How does a binder grip a surface made largely of loops, where exposed backbone and polar side chains lie beside a few nonpolar ones? It has to replace the hydrogen bonds that water gives to any polar group it buries, while fitting closely against an uneven shape. That is the problem posed by this site on a Leptospira oxidoreductase, an FAD-binding domain protein, and the binder here is a nanobody.

The target sequence, possibly a single domain of the protein: MTKFSKRAEIKNICKKNGSVIITFVSKNGPLNFLGGQYIILNSGLKTKDGKEIKRAYSIFSSDAQQEEFQICIQPVKGGIISNHIPNLAIGSELEFSGPWGKFFENPNWPKKGKFF

The starting nanobody: QVQLVESGGGLVQAGGSLRLSCGASGTIDNIYVTGWYRQASGKQRELVASIISNGSTYYADSVKGRFTISRDNAKNTVYLQMNSLKPEDTAVYYCKAFLESRGRPGHYWGQGTQVTVSS

Nothing here is measured in a laboratory: structures and outcomes are all computed predictions. Residues are numbered sequentially along each chain, without an antibody numbering scheme.

At the start, the binder's CDR1 places Asn30 at target Thr47 and Lys48, and Tyr32 against target Leu45, Lys46, Ile53 and Ile80. In CDR2, Ile52, Ser53 and Asn54 together meet target Gly44, Lys46 and His84. In CDR3, Phe98 and Pro105 cover target Gly78, Ile80 and Asn83. Each variant is made from the best design so far and compared with it.

What does I52L+N54S do in CDR2? It comes out ahead in the prediction, and both replacements are carried forward. Leu52 keeps the isoleucine's contacts with target Gly44 and His84 and also reaches Leu45. Ser54 retains the backbone-to-backbone hydrogen bond with target Gly44 and adds another bond to that backbone, although binder positions 54 and 32 stop resting on target Lys46. A closer fit around the glycine may explain the gain, but neither replacement can be credited alone.

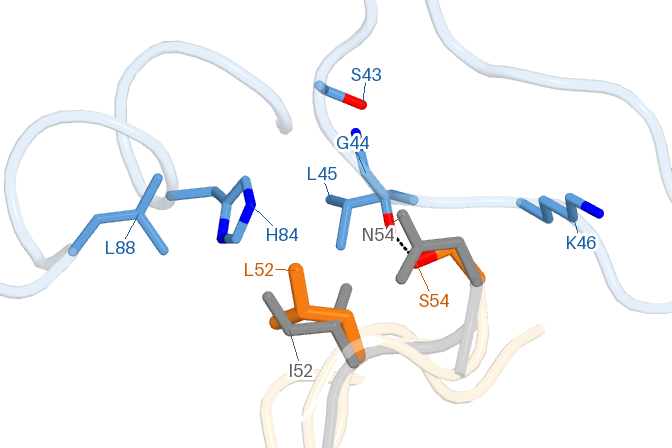
I52L+N54S near target Gly44, Leu45, Lys46 and His84, with old side chains in gray, new ones in orange and target residues in blue. Here and below, any dashes link polar atoms that lie close in one sampled model; some don't hold up in repeat predictions, and the text doesn't count them.

How does V33M fare in CDR1? This variant is inferior by the score. Val33 only grazes target Leu45 and His84, and the longer methionine finds no lasting contact. New contacts elsewhere, from binder Phe98 to target Leu45 and from binder His107 to the backbone of target Asn83, do not rescue it.

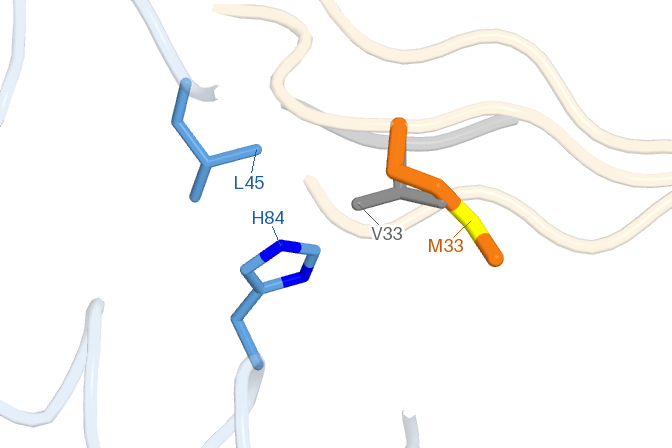
V33M beside target Leu45 and His84.

What follows from Y58V in CDR2? The variant is expected to be a weaker binder. Tyr58 lies against target Ala89, whereas valine makes no stable contact, probably because it is too short to span the gap.

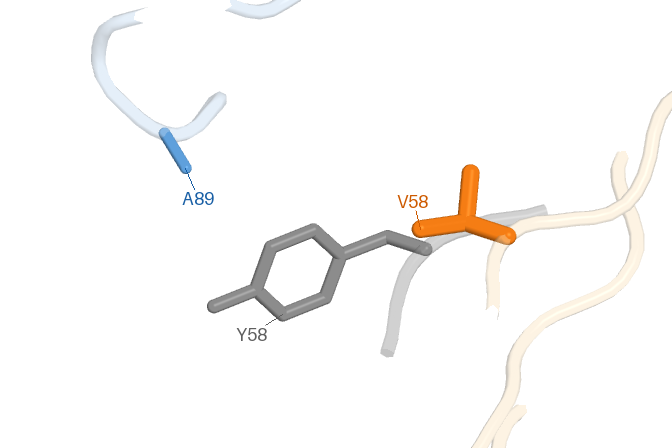
Y58V with target Ala89.

And F98I, in CDR3? It comes out far behind in the prediction. Phe98 rests on Ile80, Asn83 and His84 in a helical part of the target. With isoleucine, the complex cannot be modelled reliably, so there are no new contacts to read. A branched aliphatic side chain may be a poor substitute for the broad face of the ring.

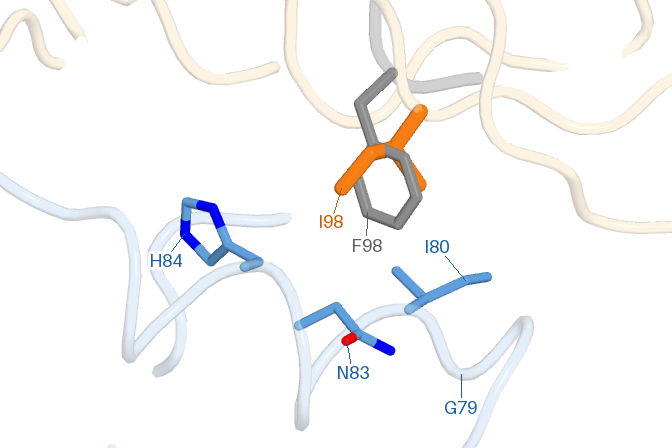
F98I among target Ile80, Asn83 and His84.

What happens when Y58E puts a charge in CDR2? The result is inferior by the score. Glutamate gives up the tyrosine's contact with target Ala89 and instead touches and hydrogen-bonds to target Ser92. Binder Asn30 also rearranges, and binder Ser53 stops leaning on target Lys46. An exposed hydrogen bond competes with water, so it may be worth less than the nonpolar contact it replaces.

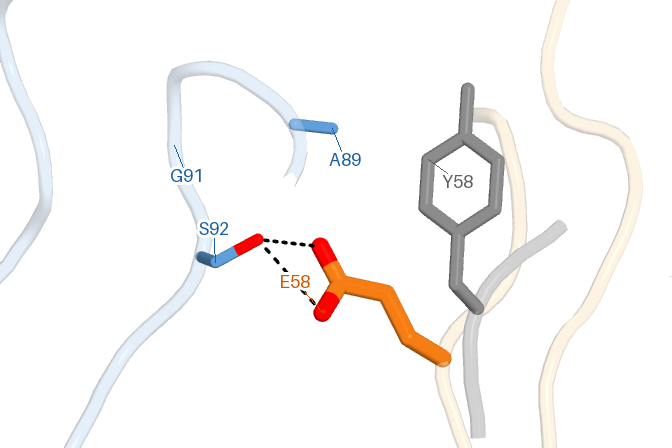
Y58E near target Ala89, Gly91 and Ser92.

How does the larger side chain of N30Y suit CDR1? The prediction puts it behind. Asn30 touches target Thr47 and hydrogen-bonds to the backbone of Lys48. Tyrosine spreads over target Lys46, Thr47 and Lys48 and bonds to the backbones of the first two. The contacts look richer and do not explain the decline, a reminder that more contact need not mean a better design.

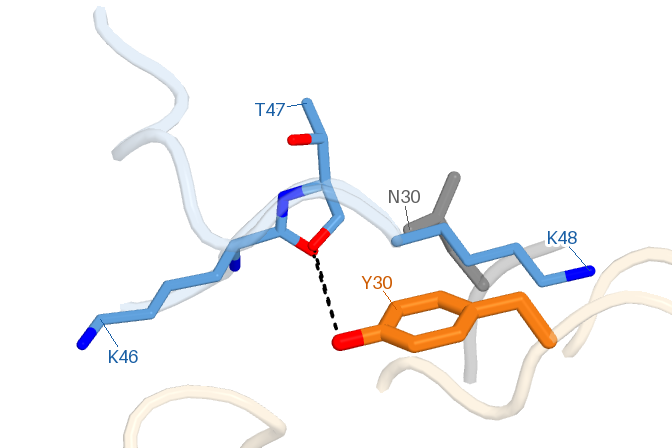
N30Y alongside target Lys46, Thr47 and Lys48.

What is the effect of L99G in CDR3? Weaker binding is expected. Neither leucine nor glycine holds a contact with the target, yet binder Asn30 shifts and binder Ser53 loses its packing against target Lys46. Glycine may loosen the loop next to binder Phe98, though the contacts do not establish this.

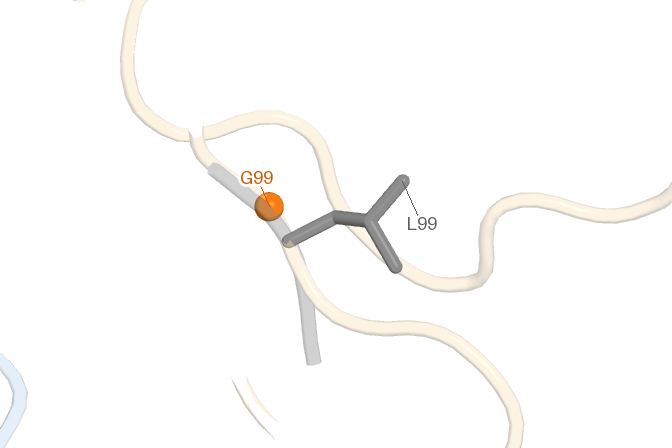
L99G, with no target residue near enough to draw.

Where does D29P+F98L, spanning CDR1 and CDR3, leave the design? It falls behind in the prediction. Asp29 brushes target Lys48, and proline loses even that. Leu98 keeps target Asn83 and His84 but lets go of Ile80. This agrees with a need for the ring at position 98, but proline also restricts the backbone, and the two effects cannot be separated.

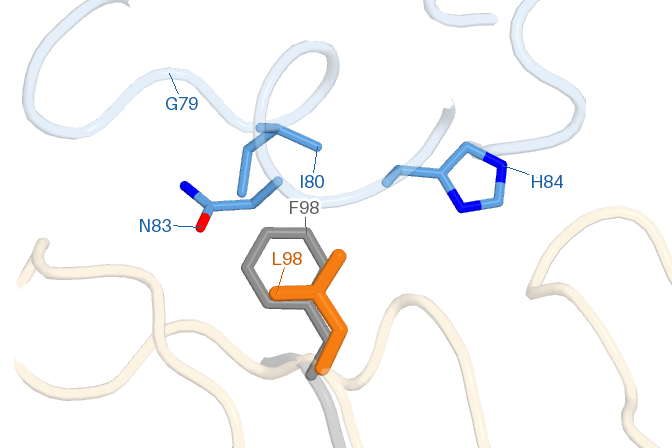
F98L among target Ile80, Asn83 and His84.

What about S53M in CDR2? By the score it is greatly inferior. Ser53 sits against target Lys46 and hydrogen-bonds to its backbone, while the methionine variant yields no trustworthy placement on the target. A position so near the target's main chain probably has little room for a long side chain.

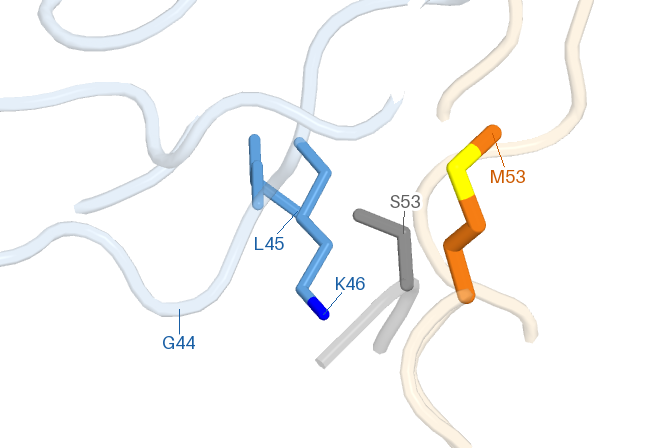
S53M next to target Gly44, Leu45 and Lys46.

What does removing a CDR2 side chain with L52G do? The variant is expected to be a much weaker binder. Leu52 bridges the target's loop, at Gly44 and Leu45, and its helix, at His84. With glycine, no dependable binding arrangement emerges. The likely costs are an empty space between these elements and a more flexible CDR2.

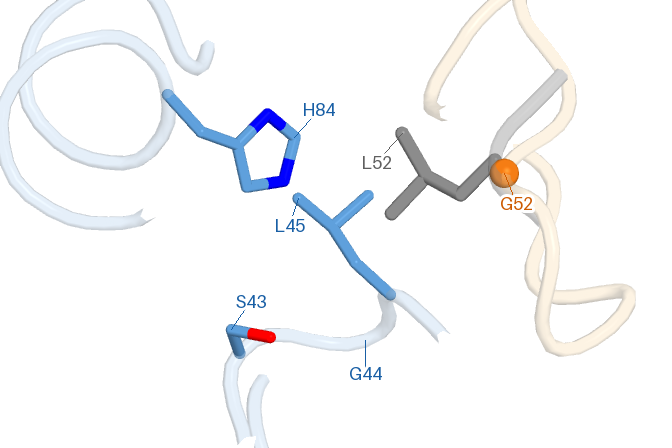
L52G with target Gly44, Leu45 and His84.

How does I28E+H107Q, in CDR1 and CDR3, compare? It is about level in the prediction and is not carried forward. Ile28 skims target Lys48, and Glu28 hydrogen-bonds to that residue through its own backbone. His107 lightly touches target Asn83, and glutamine does likewise while also grazing Asn87. Both positions seem peripheral, although opposing effects could cancel.

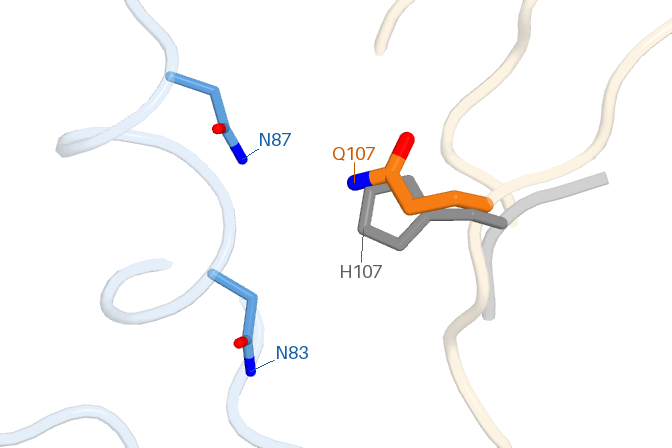
H107Q near target Asn83 and Asn87.

What comes of T34V in CDR1? It is superior by the score and joins I52L+N54S in the best design so far. Neither residue has a lasting contact with the target. Elsewhere, binder His107 gains a hydrogen bond to the backbone of target Asn83, while binder Asn30 and Ser53 lose packing on target Thr47 and Lys46, respectively. That same bond appears in several losing variants, so it is not a sufficient explanation. Exchanging a hydroxyl for a methyl group may instead improve the nanobody's internal packing.

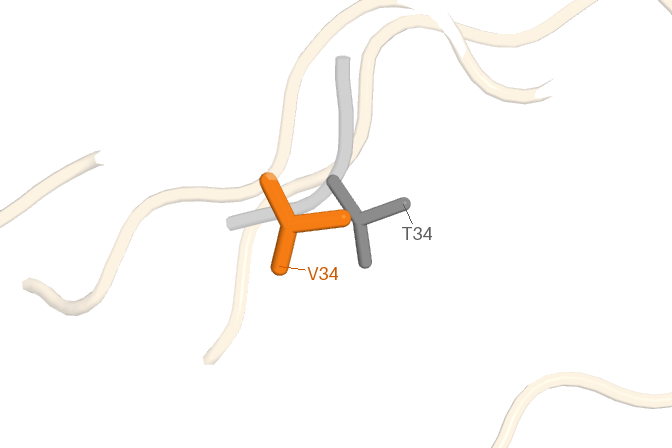
T34V, with no target residue close enough to be shown.

What do the charges of Y58D+P105R bring to CDR2 and CDR3? The pair lands far behind in the prediction. Pro105 rests on target Gly78, and arginine keeps that contact, bonds to the glycine's backbone and reaches Ile80. Asp58, however, abandons target Ala89 and only brushes Ser92, and binder Phe98 loses target His84. The loss at position 58 echoes earlier variants, but giving up the rigid proline could matter too.

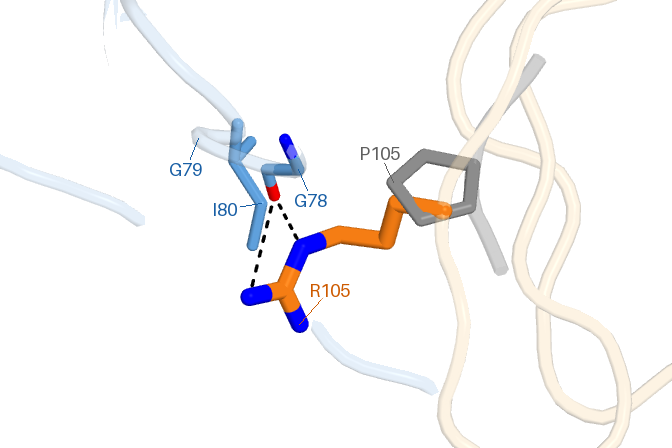
P105R beside target Gly78, Gly79 and Ile80.

How does CDR2 respond to the extra methyl group of S53T? This variant is expected to bind more weakly. Threonine preserves the serine's hydrogen bond to the backbone of target Lys46 and adds packing on that residue, while binder Phe98 gains target Leu45. These contacts do not account for the outcome, though crowding would fit both this result and that of methionine.

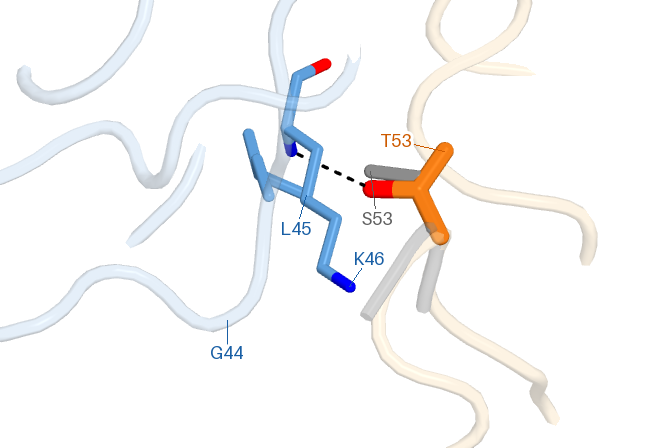
S53T with target Gly44, Leu45 and Lys46.

And an aromatic ring at the same position, S53Y? It is far inferior by the score. In place of the serine's bond to the backbone of target Lys46, there is no credible model of the complex. Threonine carries a cost and the larger methionine and tyrosine a much greater one, which suggests a tight limit on size.

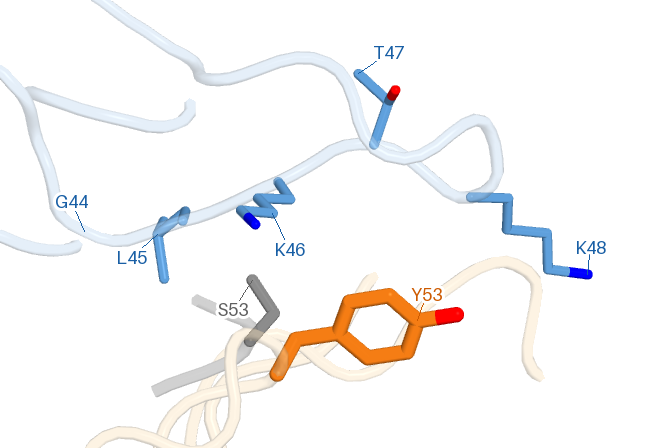
S53Y along the target stretch from Gly44 to Lys48.

What is the result of V33I+Y58T in CDR1 and CDR2? A much weaker binder is predicted. Ile33 settles against target Leu45 and His84, which valine only grazes, but Thr58 loses target Ala89. Binder Ser54 also loses its packing and its backbone-to-backbone bond with target Gly44. Added bulk at position 33 might displace CDR2, but neither replacement is tested alone.

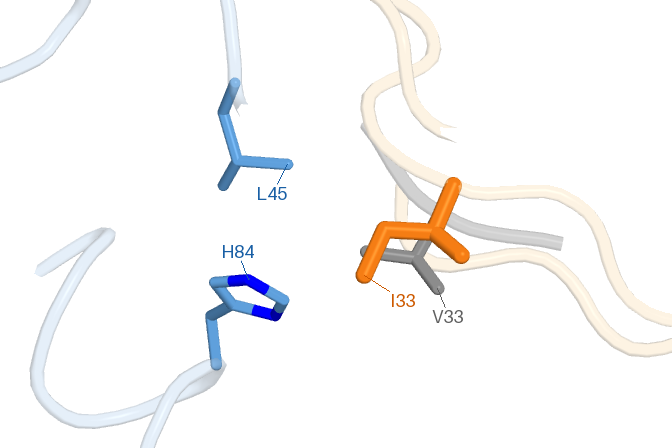
V33I beside target Leu45 and His84.

What happens when Y58F removes the hydroxyl from this CDR2 ring? The variant comes out ahead in the prediction, and the replacement is kept. Phenylalanine lies against target Ala89 just as tyrosine does, so the contacts alone do not explain the gain. Every nonaromatic residue tried here loses Ala89. Plausibly the ring supplies the reach, while the hydroxyl is costly to draw partly out of water.

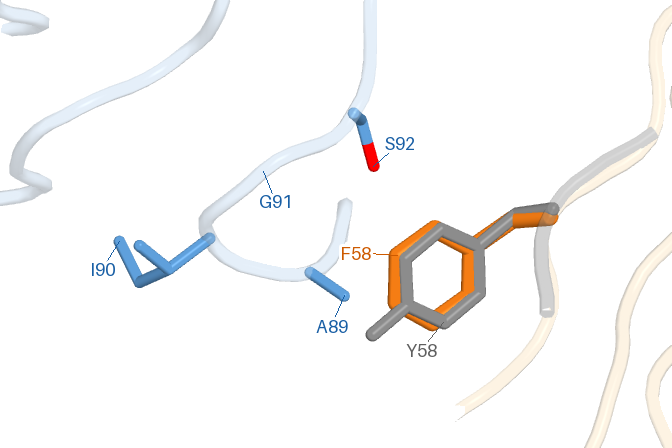
Y58F near target Ala89, Ile90, Gly91 and Ser92.

The best design overall carries T34V+I52L+N54S+Y58F. It is far superior to the starting nanobody by the score, and its interface is predicted with moderate confidence.

Its sequence: QVQLVESGGGLVQAGGSLRLSCGASGTIDNIYVVGWYRQASGKQRELVASILSSGSTFYADSVKGRFTISRDNAKNTVYLQMNSLKPEDTAVYYCKAFLESRGRPGHYWGQGTQVTVSS

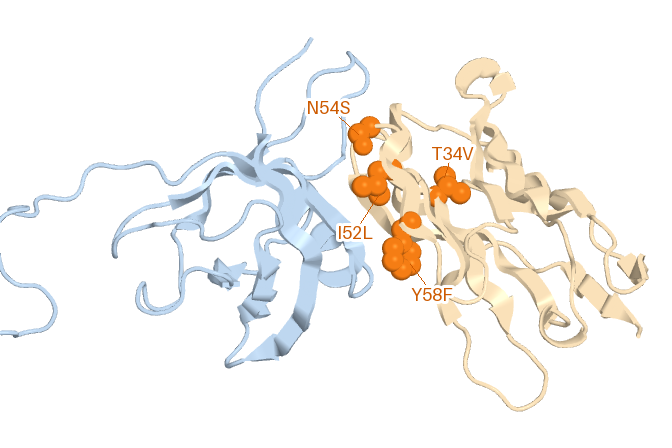
The whole final complex, with the target in pale blue, the binder in pale orange and the side chains of T34V+I52L+N54S+Y58F as orange spheres.

What, then, does this target want from a binder? The predictions favor small polar side chains against its loop backbone and nonpolar ones against the neighbouring surface. In CDR2, that means serines at binder positions 53 and 54, bonding to the backbones of target Lys46 and Gly44, and leucine at 52, between target Gly44 and His84. The advantage of Leu52 and Ser54 over the starting residues is seen only as a pair. Phenylalanine is favored at binder position 58, over target Ala89, and at 98, across target Ile80, Asn83 and His84. Valine is preferred to threonine at binder position 34, away from direct contact.

Binder Asn30, Tyr32, Pro105 and His107 complete the modelled interface, although Tyr32 is never varied and the last two change only alongside other replacements. The predictions argue against enlarging binder Ser53, putting glycine at 52 or 99, and giving up the ring at 58 or 98. They also disfavor tyrosine at 30 and offer no support for more bulk at 33, even where the larger side chain touches more of the target.